Engineer: The site on Colicin-E5 Imm protein, a bacterial target, mixes acidic side chains with exposed hydrophobic ones. How does a minibinder cover the greasy patches while giving the nearby charges suitable partners?

The target sequence is: MNTRVDRNKRYENFILFFELDGNSVMKLSSSAAIDVCKECTRREMYVWRIEGGIWHNPGFEARIDCIWDSCFNPKSNSNPSLEYNNRLAEEFVKEEMDSYDVFIVTIYKENLS

The starting binder, 69 residues long, is: QLKMTPEQYEEFKKIMEEKKKRYPGLFNYFRENPDVGEEKYKKFLSRNVRQYFGLDATEEDVEYLMKIL

Analyst: Every structure and outcome here is a computed prediction, untested by experiment. At the start, the binder's first helix and the following loop face target D69, and its second helix lies against target I64 and D65. Its third helix reaches target C71 and the helical surface from Y84 to E96.

Engineer: The first candidate combines Y29R and G54V. Binder Y29, in the second helix, rests on target I64 and D65, while loop residue G54 grazes target Y84. What happens?

Analyst: It is a poorer predicted binder, so the starting design remains the incumbent. The candidate has no reliable placement on the target, which leaves its contacts unknown, and neither edit can be blamed separately.

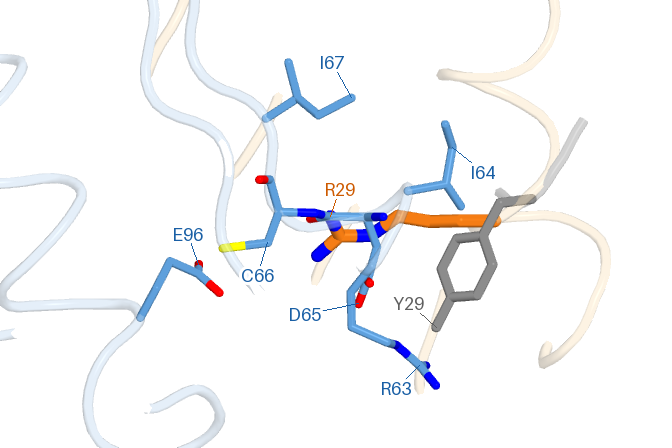
Y29R is overlaid on the earlier design's pose, with the old side chain gray, the new one orange, and target R63, I64, D65, C66, I67 and E96 blue. The close-ups each come from a single predicted structure, whose polar contacts are dashed; the description keeps to bonds found in a majority of the models.

Engineer: What about G25E? That glycine, in the binder's second helix, only brushes target I64.

Analyst: Predicted binding is essentially unchanged, and the edit is not kept. Glutamate also just skims I64, so the added side chain seems to find little to do.

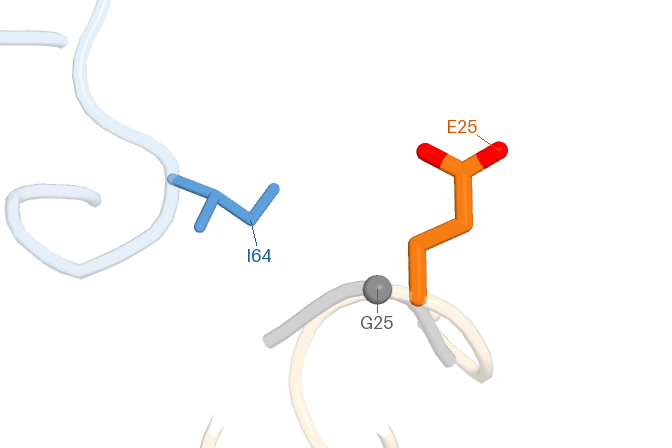
G25E is shown beside target I64.

Engineer: Binder R50, in the third helix, has a backbone hydrogen bond to target Y84 and a salt bridge with target E91. How does R50K fare?

Analyst: The predicted effect is neutral, and R50 stays. Lysine preserves both interactions and also leans on target L88. Either positive side chain appears able to serve E91.

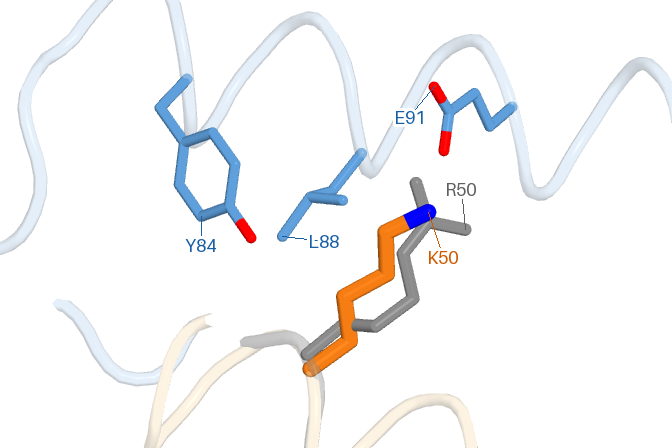
R50K is shown with target Y84, L88 and E91.

Engineer: And G54N, at the binder's loop glycine that lightly touches target Y84?

Analyst: It is predicted to bind about as well as the incumbent, which stands. Asparagine lies against Y84 and hydrogen bonds to it. An exposed hydrogen bond replaces bonds to water, which may explain why it brings no clear benefit.

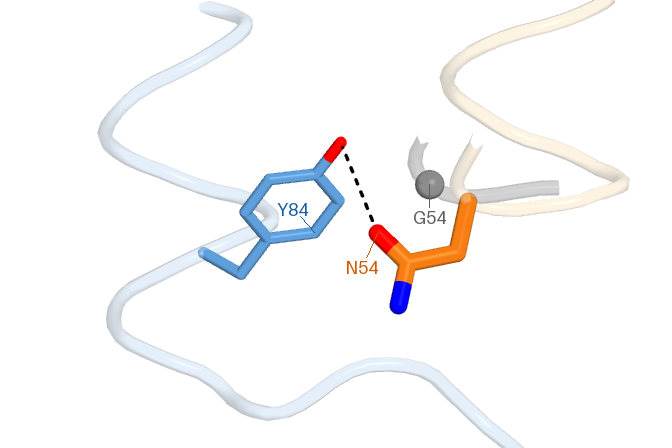
G54N is shown next to target Y84.

Engineer: Binder L26, in the second helix, sits against target I64 and D65. What does L26M do?

Analyst: It is predicted to improve binding, and this candidate becomes the incumbent. Methionine contacts target I64 and I67. Its longer, flexible chain trades an acidic neighbor for a hydrophobic one, plausibly a better match for a nonpolar residue.

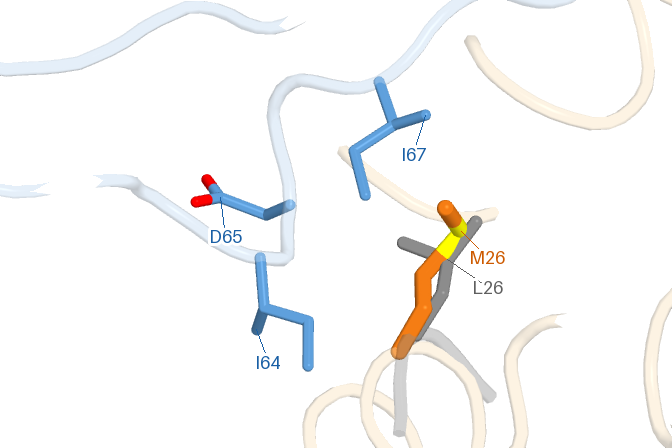
L26M is shown with target I64, D65 and I67.

Engineer: In that incumbent, binder loop residue Y23 lies on target I67 and D69 and hydrogen bonds to D69. What follows from Y23H?

Analyst: A large predicted loss, so Y23 stays. Histidine retains the hydrogen bond but gives up the packing. Binder K19 and R22 also lose their salt bridges to D69, and binder Q51 leaves target S70. The larger tyrosine ring probably seats this whole region in a way the hydrogen bond alone cannot.

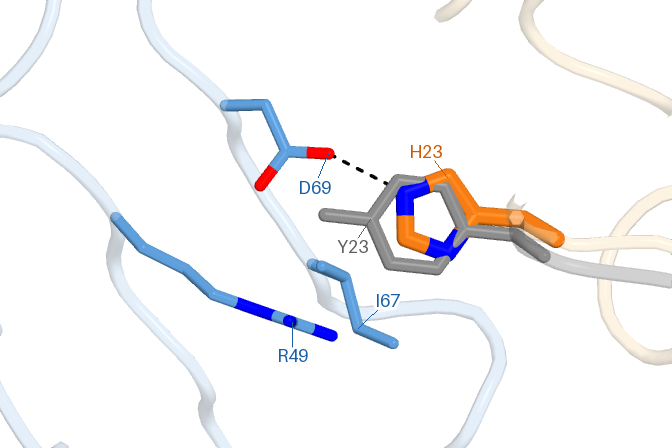
Y23H is shown with target R49, I67 and D69.

Engineer: Suppose E11K and G54E come together. Binder E11, in the first helix, has no lasting target contact, and G54 still grazes target Y84.

Analyst: The modelled interaction gets stronger, and both edits enter the incumbent. E54 settles against Y84, while K11 has no regular partner on the target. Glutamate's methylene groups may supply useful packing, but the charge reversal at position 11 could also matter, so the credit belongs to the pair.

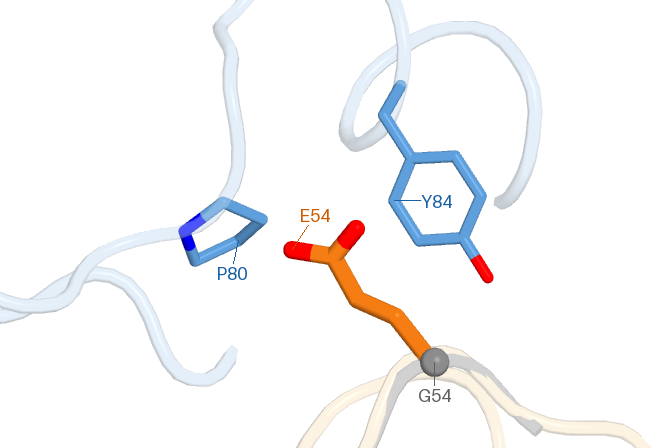
G54E is shown with target P80 and Y84.

Engineer: Binder Q51, in the third helix, contacts target W68, S70, C71 and L88 and hydrogen bonds to the C71 backbone. What is the result of Q51A?

Analyst: The candidate is a much poorer predicted binder and is dropped. Alanine holds on to C71 alone, without the hydrogen bond. Glutamine likely provides both the length to fill this space and an amide to satisfy the target's backbone.

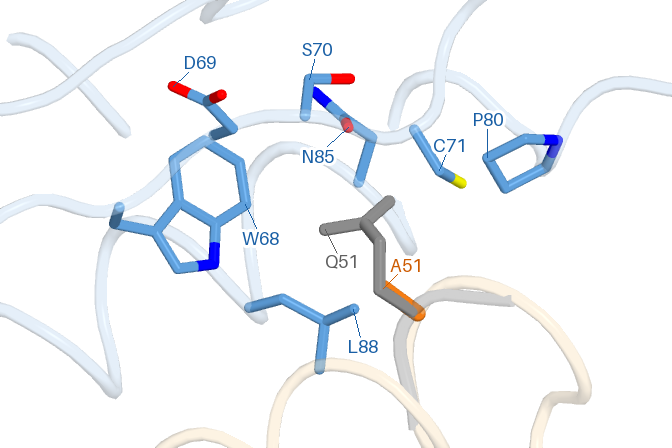
Q51A is shown among target W68, D69, S70, C71, P80, N85 and L88.

Engineer: How about P34G? This binder proline sits in a loop and makes no consistent contact with the target.

Analyst: The predicted effect is positive, and G34 is carried forward. Glycine makes no consistent contact either, so the contacts do not explain the result. A more flexible loop might let the neighboring helices settle differently, but that is conjecture.

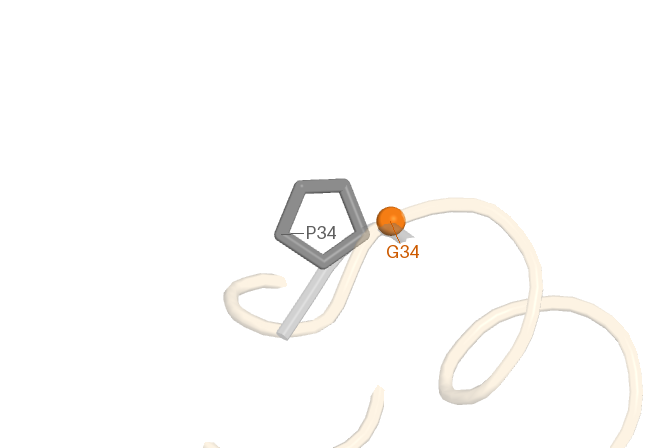
P34G is shown with no target residue near enough to draw.

Engineer: What does G25E do in this new incumbent, where binder G25 is still at the fringe of target I64?

Analyst: There is again no appreciable predicted change, and glycine stays. This time glutamate does rest against I64. Any benefit from that contact may be offset by placing a charge beside a hydrophobic residue.

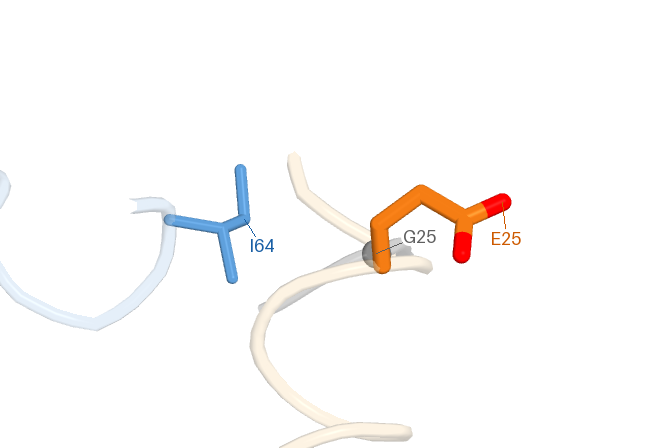
G25E is shown alongside target I64.

Engineer: Binder Y52, in the third helix, presses on target C71. What about Y52Q?

Analyst: It is predicted to impair binding, so the incumbent keeps Y52. Glutamine scarcely reaches C71, and binder Q51 loses its hydrogen bond to that residue's backbone. The ring may both cover the cysteine and steady its own neighbor.

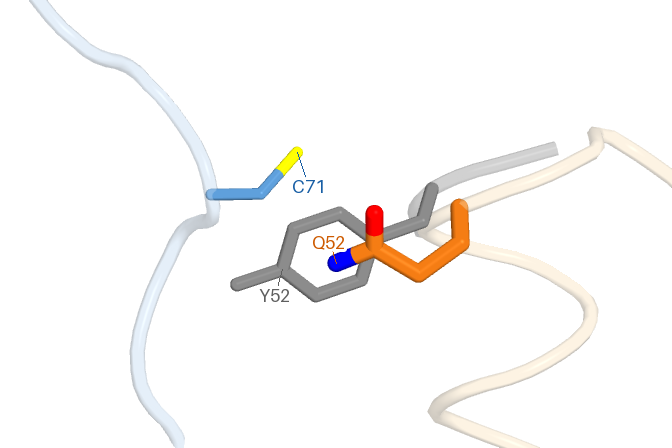
Y52Q is shown beside target C71.

Engineer: Binder R22, in the first helix, now has only a glancing contact with target D69. How does R22K compare?

Analyst: Predicted binding stays about level, and R22 is retained. Lysine forms a salt bridge with D69 but also sits near the positive charge of target R49. The attraction and repulsion may roughly cancel.

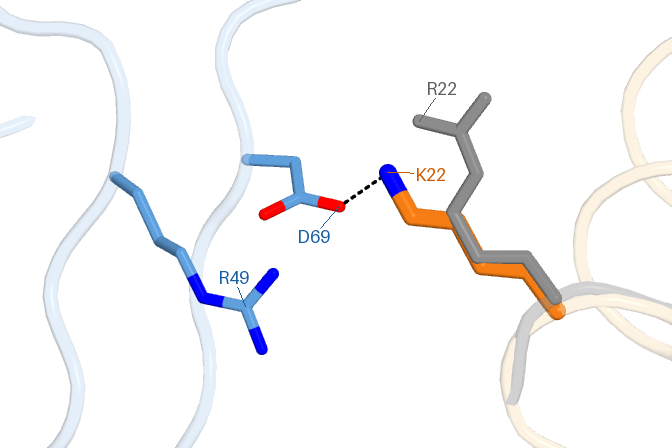
R22K is shown with target R49 and D69.

Engineer: Binder E54 lies against target Y84. What happens with E54L?

Analyst: The modelled interaction gets much weaker, and E54 stays. Leucine still contacts Y84, and binder M26 regains a contact with target I64 that the incumbent lacks, but binder Q51 loses its hydrogen bond to target C71. As with asparagine, touching Y84 is apparently not enough. Glutamate's charge or its influence on the loop may be what counts.

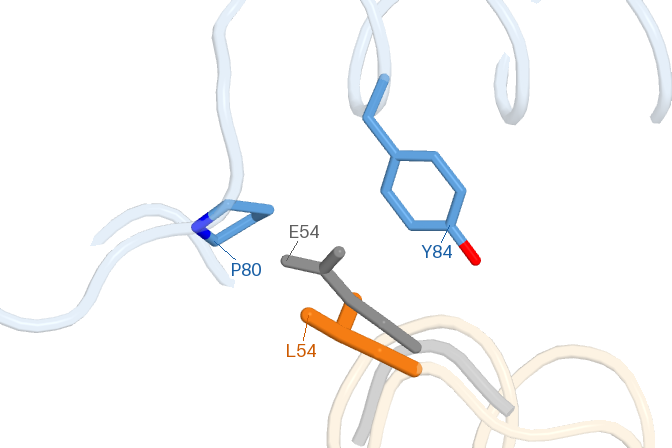
E54L is shown with target P80 and Y84.

Engineer: Binder Y29 still covers target I64 and D65. What comes of Y29Q?

Analyst: The predicted effect is strongly negative, and the edit is discarded. Glutamine contacts I64 but no longer D65. Binder K40, in the third helix, loses its salt bridge with target E96 and gains a hydrogen bond to target Y100. The broad ring probably spans this target loop better and helps position K40.

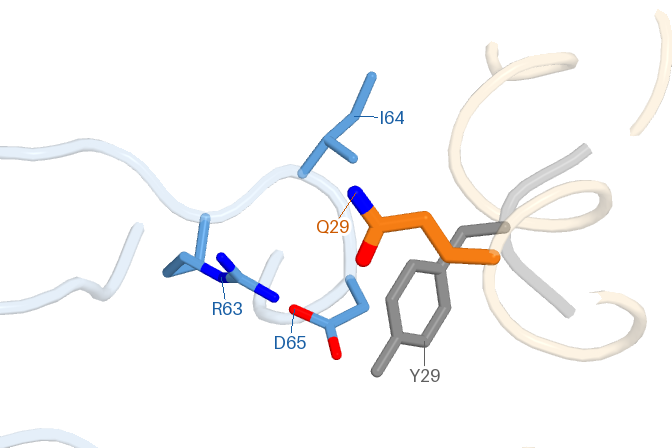
Y29Q is shown with target R63, I64 and D65.

Engineer: And Y29G, at that same contact with target I64 and D65?

Analyst: It is predicted to impair binding severely, leaving the incumbent in place. Glycine has no stable contact. Binder K40 loses its packing against target D65 and its bridge to E96, while binder Q51 switches its hydrogen bond from target C71 to W68. Binder Y23 picks up target I64, but that rearrangement seems unable to replace the missing ring.

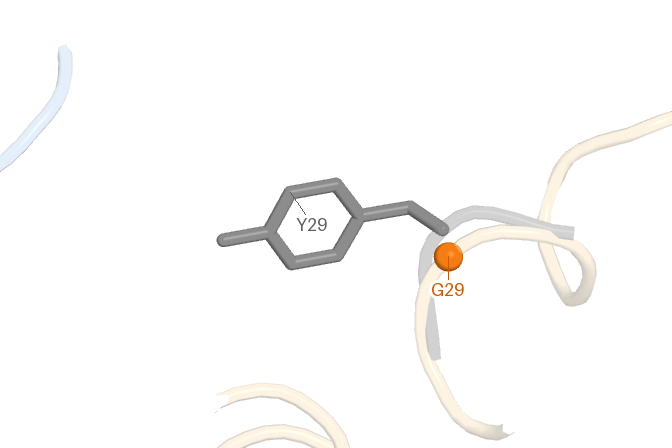
Y29G is shown with the old binder overlaid on the new pose and no target residue near enough to draw.

Engineer: Consider F44I with E54G. Binder F44, in the third helix, has no persistent target contact, and E54 rests on target Y84.

Analyst: That gives a large predicted loss, and neither edit is kept. I44 just brushes target D65, and G54 hardly reaches Y84. Binder Q51 leaves target S70 and moves its hydrogen bond from target C71 to W68. Binder M26 gains contact with target I64, and binder K40 hydrogen bonds to the D65 backbone. Lost Y84 packing or altered packing within the binder could be responsible, and the edits cannot be separated.

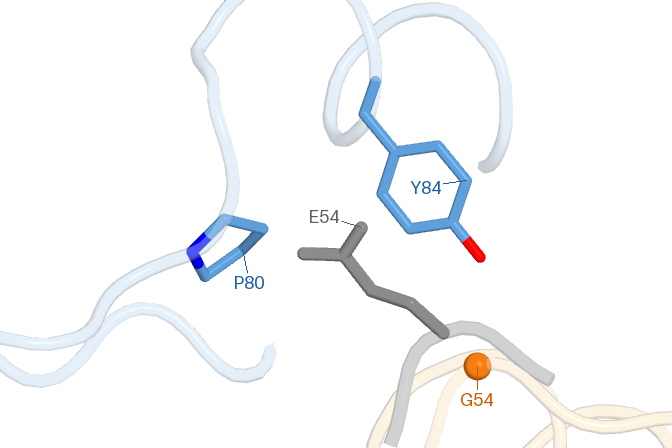
E54G is shown with target P80 and Y84.

Engineer: What about Y29L with Q51A? Binder Y29 lies on target I64 and D65, while Q51 contacts target S70, C71 and L88 and hydrogen bonds to the C71 backbone.

Analyst: This is a far poorer predicted binder, so the incumbent holds. Leucine keeps I64 and D65, but alanine touches only C71. Binder K40 loses its D65 packing and E96 bridge, while binder M26 gains target I64. Q51A alone already gives a large predicted loss, so this says little about leucine at position 29.

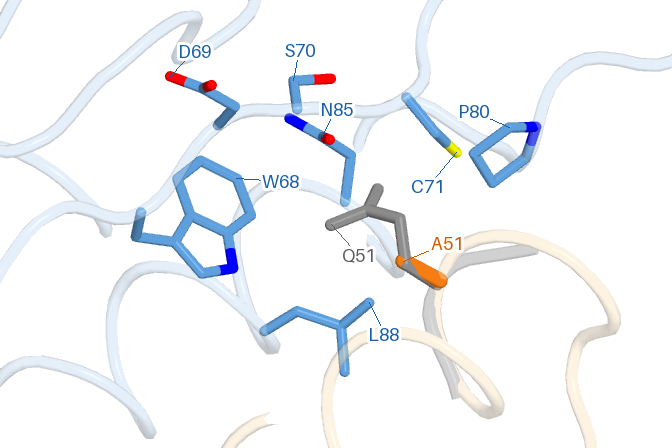
Q51A is shown with target W68, D69, S70, C71, P80, N85 and L88.

Engineer: Which design comes out best overall?

Analyst: The incumbent carrying E11K, L26M, P34G and G54E. It is a far better predicted binder than the start, and its interface is modelled with confidence.

Its sequence is: QLKMTPEQYEKFKKIMEEKKKRYPGMFNYFRENGDVGEEKYKKFLSRNVRQYFELDATEEDVEYLMKIL

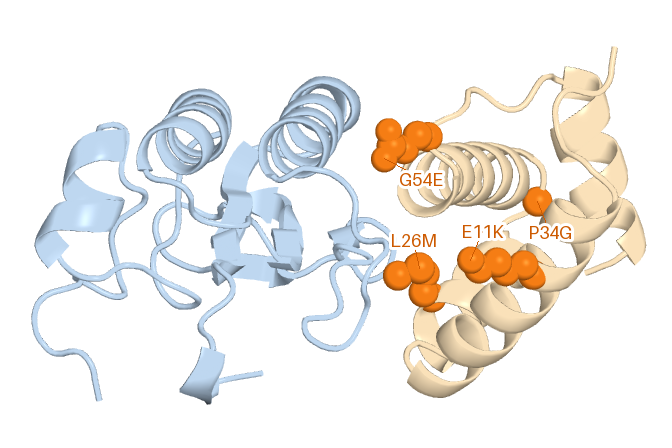
The whole final complex is shown with the target pale blue, the binder pale orange, and side chains that differ from the start as orange spheres.

Engineer: So what does this target want from a binder?

Analyst: The predictions favor tyrosines at binder positions 23, 29 and 52. Y23 covers target I67 and D69 and hydrogen bonds to target R49 and D69, Y29 spans target I64 and D65, and Y52 covers target C71. They also favor glutamine at 51, bonded to the C71 backbone, and methionine at 26, reaching target I67. Glutamate at 54 suits the spot beside target Y84, though its predicted gain comes paired with K11. Glycine at 34 is favored without any steady target contact.

Around these, positive binder residues meet the target's acids: K19 with D69, K40 with D65 and E96, R47 with E95 and E96, and R50 with E91. Of those, only position 50 is varied, and lysine does about as well there.

The predictions argue against shrinking the tyrosines or Q51, and against leucine at 54. An added contact alone is no sure route to stronger predicted binding, particularly if it brings like charges together or comes at the cost of an established hydrogen bond.